The surface this binder covers on its target, a DUF551 domain-containing protein from Acinetobacter, is a largely hydrophobic patch of strands and loops with acidic side chains along its rim. The binder is a 64-residue minibinder with three helices.

Target sequence: MDIQKEREAFEKYIQTVAHPHRSPKVMFFTVNDGHGNVIYCDISIQNQWETWLAAKVQAVPEWINVNDKLPPANILVLGMSQTRSNLFNIYNVMALDEFEEADVTYWMHLPEAPKTQEQSHD

Starting binder: PPAPTDAEIAALFALLAESARRGGRRIRQSRERRERLREQAAASGISWREYFARIEAIVAASLQ

A model of the two together, with the target as the first chain:
């Protein structure tokens, strides 16, 4: 991940969508903290930046082969079916009892239920 | 985080339906499935924006 590129995208989003009338020089003013990190002086902006990064630095999605492991029967997961030609992947949110009809070959957990909270790492 | 709205849930299923149409398949969904997803997403501990963004990125790659 290119942090500079993400800062540019974040600032453009905030300026354009959230705060079109605020001065960017004031809104995005930064300082170095005592650990060499660049942080925004505006606490609201800094909190939004941390949220933006958390959404972007998420763990690489882990596709699980149905032959290796199946999900618990009572949760929804993201299922993937590869077409016969492998030209298209078909995605759906479904439960285990639908895997055979949908020809699911891989699945992954939907974004984490309460067992893991990556956002609380700080 | 707040539970997703009906419009937010519908937007996710519209994205999934488009992937199925490209693969020559119709996906089925029910009000029960939508409510279960709403409950599961609300319990996830992350915002719907992050929840949707992760799923959208995976599906959007297949729609290119």
């Amino acid at each position: 991940m290119d942090i500079q590129k993400e800062r540019e995208a974040f600032e453009k989003y905030i300026q354009t969508v959230a705060h079109p009338h605020r001065s960017p020089k004031v809104m995005f003013f930064t300082v170095n903290d005592g650990h060499g990190n660049v942080i925004y002086c505006d606490i609201s902006i800094q909190n939004q930046w941390e949220t933006w990064l958390a959404a972007k630095v998420q763990a690489v999605p882990e596709w699980i082969n149905v032959n290796d492991k199946l999900p618990p029967a009572n949760i929804l997961v993201l299922g993937m079916s590869q077409t016969r030609s492998n030209l298209f992947n078909i995605y759906n949110v479904m439960a285990l009892d639908e895997f055979e009809e949908a020809d699911v070959t891989y699945w992954m957990h939907l974004p984490e239920a309460p067992k893991t909270q990556e956002q609380s790492h700080d | 985080p707040p539970a997703p709205t009906d419009a937010e849930i519908a937007a996710l299923f519209a994205l999934l339906a488009e992937s199925a149409r490209r693969g020559g398949r119709r996906i089925r969904q029910s009000r029960e499935r939508r409510e279960r997803l709403r409950e599961q997403a609300a319990a996830s501990g992350i915002s719907w924006r992050e929840y949707f963004a992760r799923i959208e990125a995976i599906v959007a790659a297949s729609l290119q």

At the start, the binder's first helix and following loop lie along target residues F88 to V93. Its second helix covers the target's L76, and its third reaches L78, Y91, M108, L110 and P111.

Nothing here is measured in a lab: every structure and effect is a computed prediction. Each step modifies the reference, the best design so far, and is compared with it. The starting binder is the first reference.

## Step 1: I27V, R33F, Y51D

I27V, R33F and Y51D are predicted to impair binding severely. In the reference, I27 touches the target's N92, and Y51 rests on its L110 and P111. Binder R33 hydrogen-bonds to the target's V93 backbone and forms a salt bridge with its E98, neither of which a phenylalanine side chain can do. The variant cannot be placed reliably, so the cause stays open.

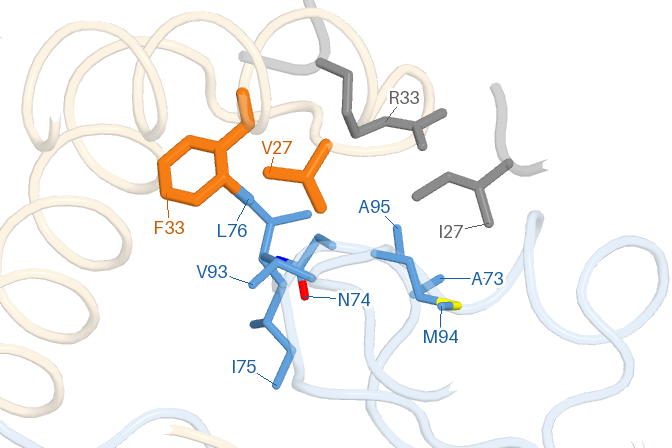
R33F and I27V near target L76, V93 and M94, with old side chains gray, new ones orange and target residues blue. The close-ups each come from a single predicted structure, whose polar contacts are dashed; the description keeps to bonds found in a majority of the models.

## Step 2: R22T, L37F

For R22T with L37F, the predicted effect is strongly negative. R22, in helix 1, lies against the target's F88, and L37, in helix 2, against its L76. Threonine may be too short and phenylalanine too bulky, though the new complex is too uncertain to tell.

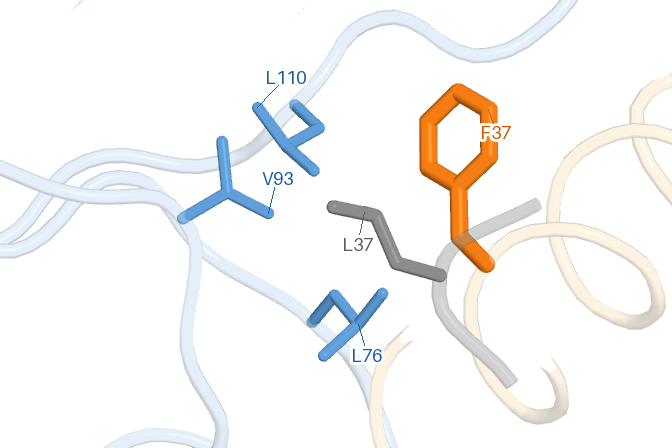
L37F beside target L76, V93 and L110.

## Step 3: F13T, A20E

F13T and A20E greatly impair predicted binding, leaving no trustworthy arrangement. Both sit in helix 1, where F13 has no consistent target partner and A20 only grazes the target's I90. These contacts explain little. A charge beside I90 might be unwelcome, or F13 might support the binder's fold.

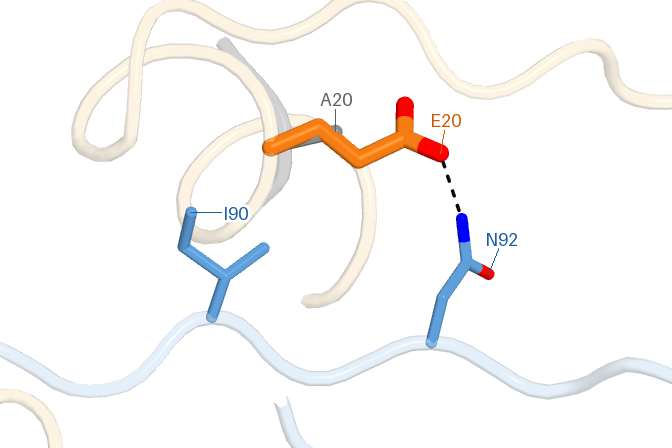
A20E beside target I90 and N92.

## Step 4: R28K, G45R, R54N

With R28K, G45R and R54N, the predicted effect is large and negative, and the binder's position becomes uncertain. Of the original residues, only R54 has a firm contact, with the target's P111, which asparagine may not reach. Replacing G45 could also strain its loop, since glycine allows unusual backbone angles.

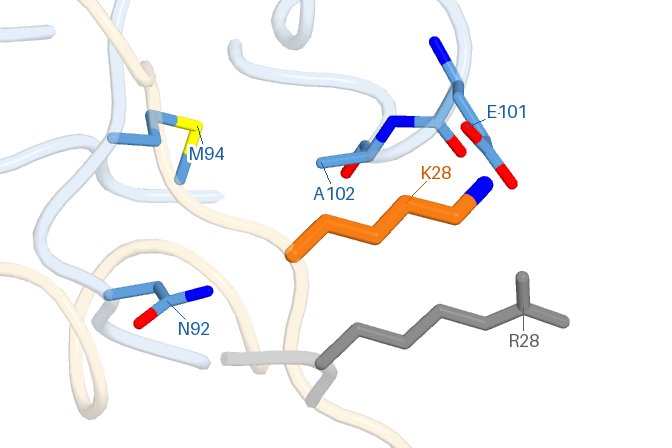
R28K, overlaid on the reference pose, near target N92, M94 and E101.

## Step 5: R22N, I27H, R28S

R22N, I27H and R28S are predicted to impair binding sharply. They alter the residue facing the target's F88 and the loop beside its N92. No dependable complex emerges, but lost nonpolar surface is a plausible cost.

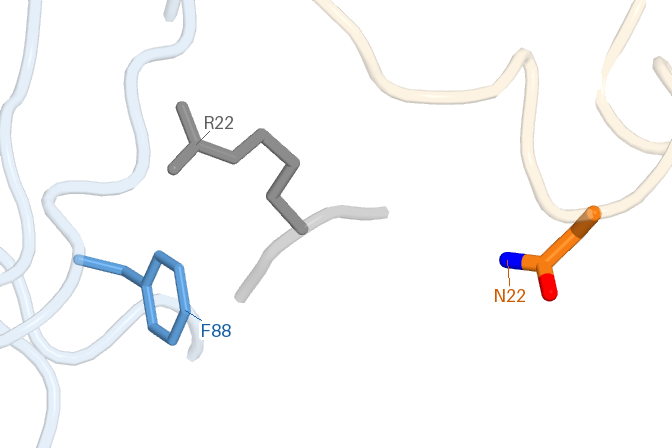
R22N, overlaid on the reference pose, beside target F88.

## Step 6: I27M, R36L

The pair I27M and R36L has a negative predicted effect. M27 only brushes the target's N92, where isoleucine sat snugly. L36 touches the target's I75 and L76 but gives up arginine's hydrogen bond to the N74 backbone. The added hydrophobic contact apparently does not cover these losses.

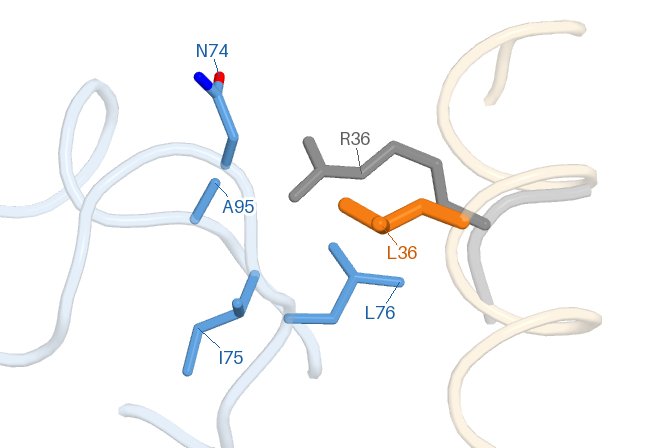
R36L beside target N74, I75 and L76.

## Step 7: R22M, I27E

R22M plus I27E is predicted to impair binding heavily, and the binder has no clear placement. Methionine keeps a long chain for the target's F88 but drops the charge, while glutamate puts an acid where isoleucine met the target's N92. Either could be responsible.

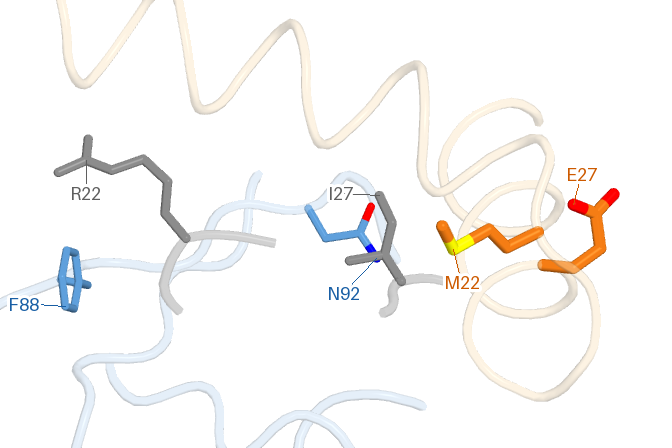
I27E and R22M, overlaid on the reference pose, with target F88 and N92.

## Step 8: L16F, E32R

L16F and E32R are predicted to improve binding. In helix 1, F16 keeps leucine's contacts with the target's Y91, N92 and V93 and also reaches L78, suggesting that the ring fills this hydrophobic site better. Binder R25 gains a hydrogen bond to the target's S81. Position 32 has no regular partner either way, though its contribution cannot be separated. Both changes enter the reference.

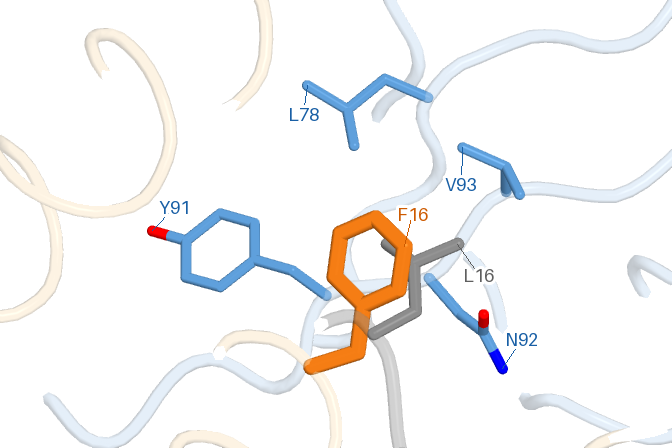
L16F among target L78, Y91, N92 and V93.

## Step 9: I55T, V59A

The predicted effect of I55T and V59A is strongly negative. These helix 3 residues cover hydrophobic target surface, I55 at L110 and P111, and V59 at L78 and Y91. Smaller side chains probably leave gaps, although the variant's placement is too doubtful to show them.

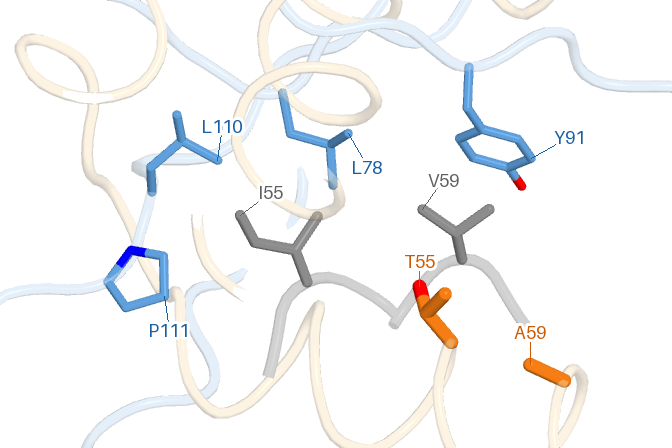
I55T and V59A, overlaid on the reference pose, with target L78, Y91, L110 and P111.

## Step 10: A10D, I46L

For A10D with I46L, the predicted effect is positive. In the loop before helix 3, L46 retains contact with the target's P111 and A113 and adds E112, so leucine's shape may suit this stretch better. Position 10 stays off the interface, and binder S62 loses a hydrogen bond to the target's Y91. The reference takes on both changes.

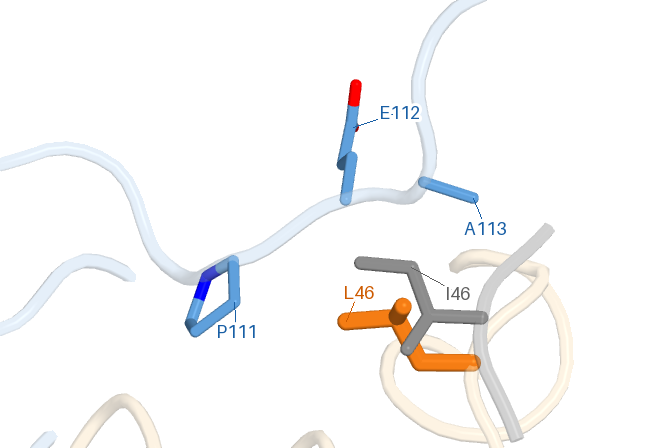
I46L beside target P111, E112 and A113, with the old binder overlaid on the new pose.

## Step 11: R33E, Q40N

R33E and Q40N greatly impair predicted binding, with no reliable complex to inspect. Glutamate at 33 would face the target's E98, likely turning attraction into repulsion. Asparagine at 40, also in helix 2, may fall short of the target's L76 backbone, to which glutamine hydrogen-bonds.

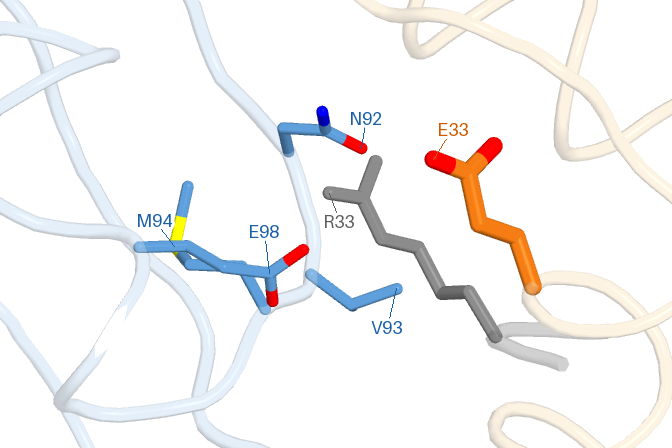
R33E, overlaid on the reference pose, near target V93 and E98.

## Step 12: R25Q, E50K

R25Q with E50K has a large negative predicted effect. In the binder's loop, Q25 still touches the target's I90 but cannot keep the salt bridge to its D103. Nearby, binder Q29 loses its hydrogen bond to the target's N92. Position 50 makes no lasting contact before or after, so the missing charge at 25 is the likelier cause.

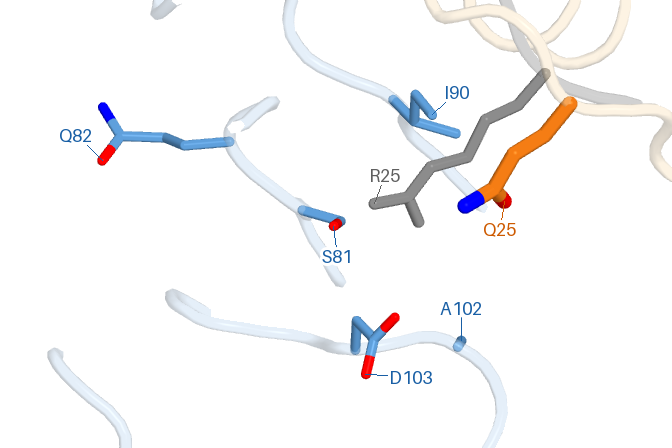
R25Q near target S81, I90 and D103.

## Step 13: R28I, R36I, I55A

Together, R28I, R36I and I55A are predicted to impair binding severely. R28 only skims the target. However, an isoleucine side chain cannot replace R36's hydrogen bond to the target's N74, and alanine offers little to its L110 and P111. These remain inferences, as the variant's position is unresolved.

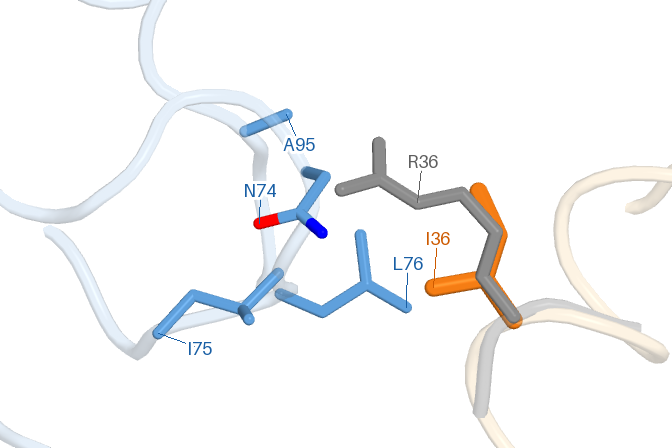
R36I beside target N74, I75 and L76.

## Step 14: A11Y, R22D

A11Y and R22D produce a strongly negative predicted effect. Y11 finds new partners in the target's Y13, T16 and V17, outside the original site. D22 no longer reaches the target's F88, binder R25 loses its hold on target I90 and D103, and Q29 loses its bond to N92. New contacts elsewhere do not appear to compensate for loosening this loop.

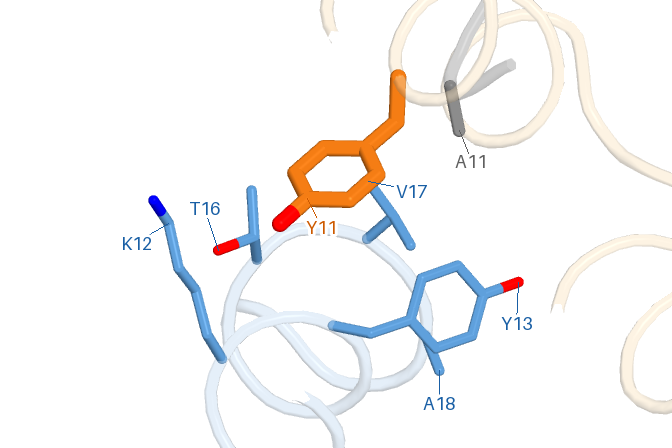
A11Y near target Y13, T16 and V17.

## Step 15: L15M, G23R

L15M and G23R leave predicted binding about the same. Position 15 stays clear of the target. At the end of helix 1, R23 lies against the target's T83, F88 and I90 and hydrogen-bonds to the F88 backbone, where glycine made only fleeting contact. Binder R54 gains a bond to the target's E112 backbone, but S19 loses its bond to Y91 and R33 sits less closely on V93. Gains and losses may cancel, and neither change is kept.

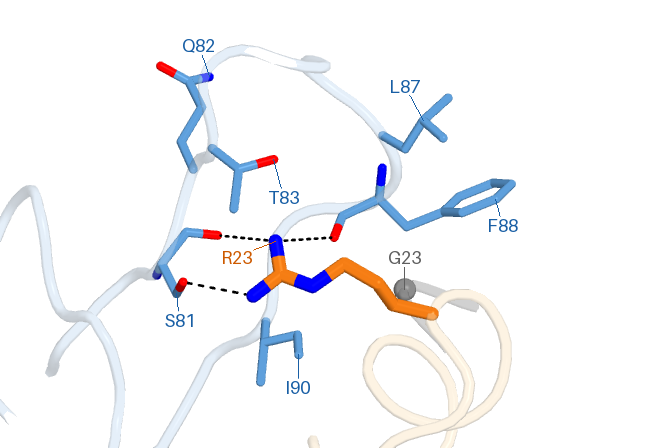
G23R near target T83, F88 and I90, with the old binder overlaid on the new pose.

## Step 16: Q29S, R33M

Q29S and R33M are predicted to impair binding. S29 drops the hydrogen bond to the target's N92. M33 nestles against the target's L76 and V93 but forms neither the V93 backbone bond nor the E98 salt bridge. Hydrophobic contact seems a poor exchange for these polar links.

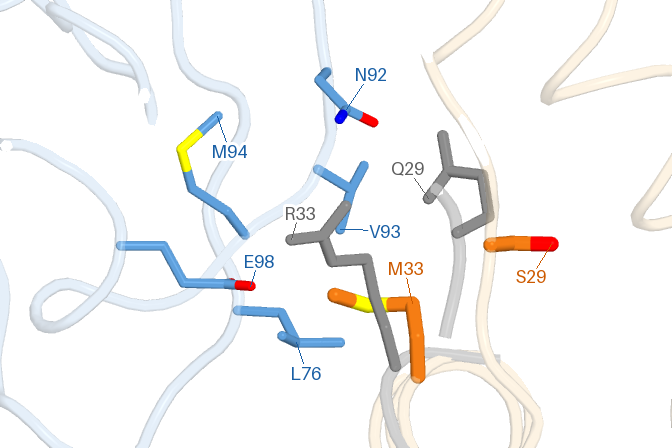
R33M and Q29S near target L76, N92, V93 and E98.

## Step 17: R33A, Y51R

With R33A and Y51R, the predicted effect is heavily negative and the binder cannot be positioned with confidence. Alanine has neither the length nor the charge to engage the target's E98, while arginine replaces a ring resting on its P111. Both losses could matter.

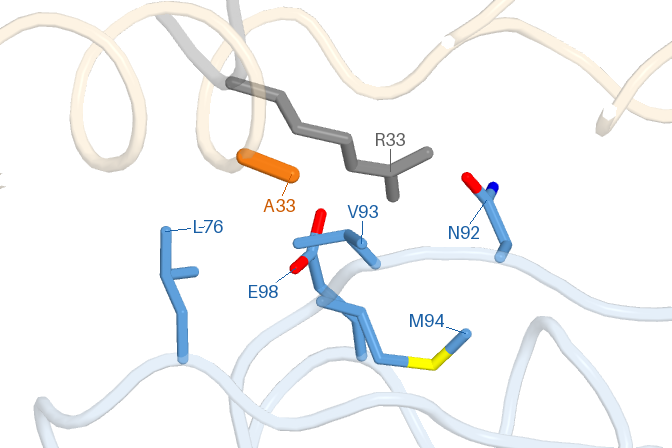
R33A near target L76, V93 and E98.

## Step 18: F16Y, R49Y

F16Y and R49Y are predicted to impair binding greatly. Y16 touches the same target residues as F16, though its hydroxyl may suit this hydrophobic site poorly. Y49, previously an arginine off the interface, meets the target's Y13, Q48 and T51. Meanwhile, binder Q29, I58 and V59 lose contacts with target N92, L78 and Y91 respectively, and binder E56 nears the like-charged target E6. The tyrosine at 49 may be drawing the binder into a poorer fit.

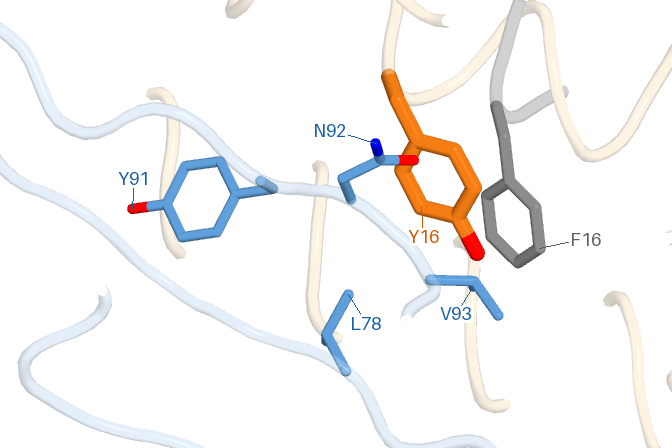
F16Y among target L78, Y91, N92 and V93.

## Step 19: R33K, R49E, A61P

R33K, R49E and A61P are predicted to improve binding. K33 preserves the hydrogen bond to the target's V93 backbone and the salt bridge with its E98. Positions 49 and 61, in helix 3, have no consistent target partners. Binder S62 regains its hydrogen bond to the target's Y91, while binder L63 slips off that ring. The contacts do not clearly explain the gain, and all three changes are kept.

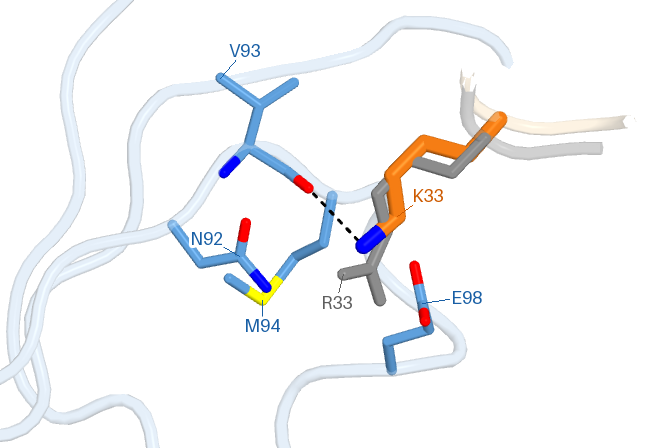
R33K near target N92, V93 and E98.

## What this target wants

The best design comes from step 19 and carries A10D, L16F, E32R, R33K, I46L, R49E and A61P. Its modelled interface is confident, and its predicted binding is far better than the starting binder's.

Final binder: PPAPTDAEIDALFALFAESARRGGRRIRQSRRKRERLREQAAASGLSWEEYFARIEAIVAPSLQ

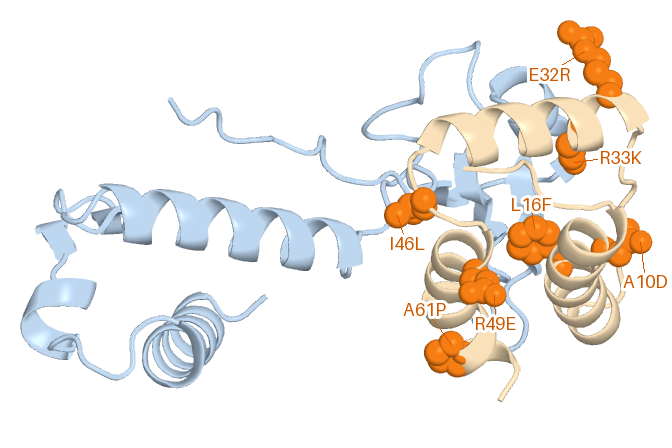
The final complex, with the target pale blue, the binder pale orange and side chains that differ from the start as orange spheres.

Because changes always came in groups, single-position lessons are inferences. The predictions favor a well-filled hydrophobic center: binder F16 against the target's L78, Y91 and V93, with I55, I58 and V59 covering L110, P111, M108 and L78. They also favor leucines at binder positions 37 and 46, facing the target's L76 and its P111–A113 loop.

Around the rim, they favor long, positive side chains: binder R25 for the target's D103, and lysine or arginine at 33 for its E98 and V93 backbone. Binder S19, Q29, R36 and Q40 supply hydrogen bonds to target Y91, N92, N74 and L76 respectively. Binder R22 and I27 look worth keeping, since every variant replacing either fares worse.

The predictions argue against shrinking the hydrophobic residues of helix 3, removing the positive charges at 25 and 33, trading hydrogen bonds for extra hydrophobic contact, and adding tyrosines that reach outside the main site.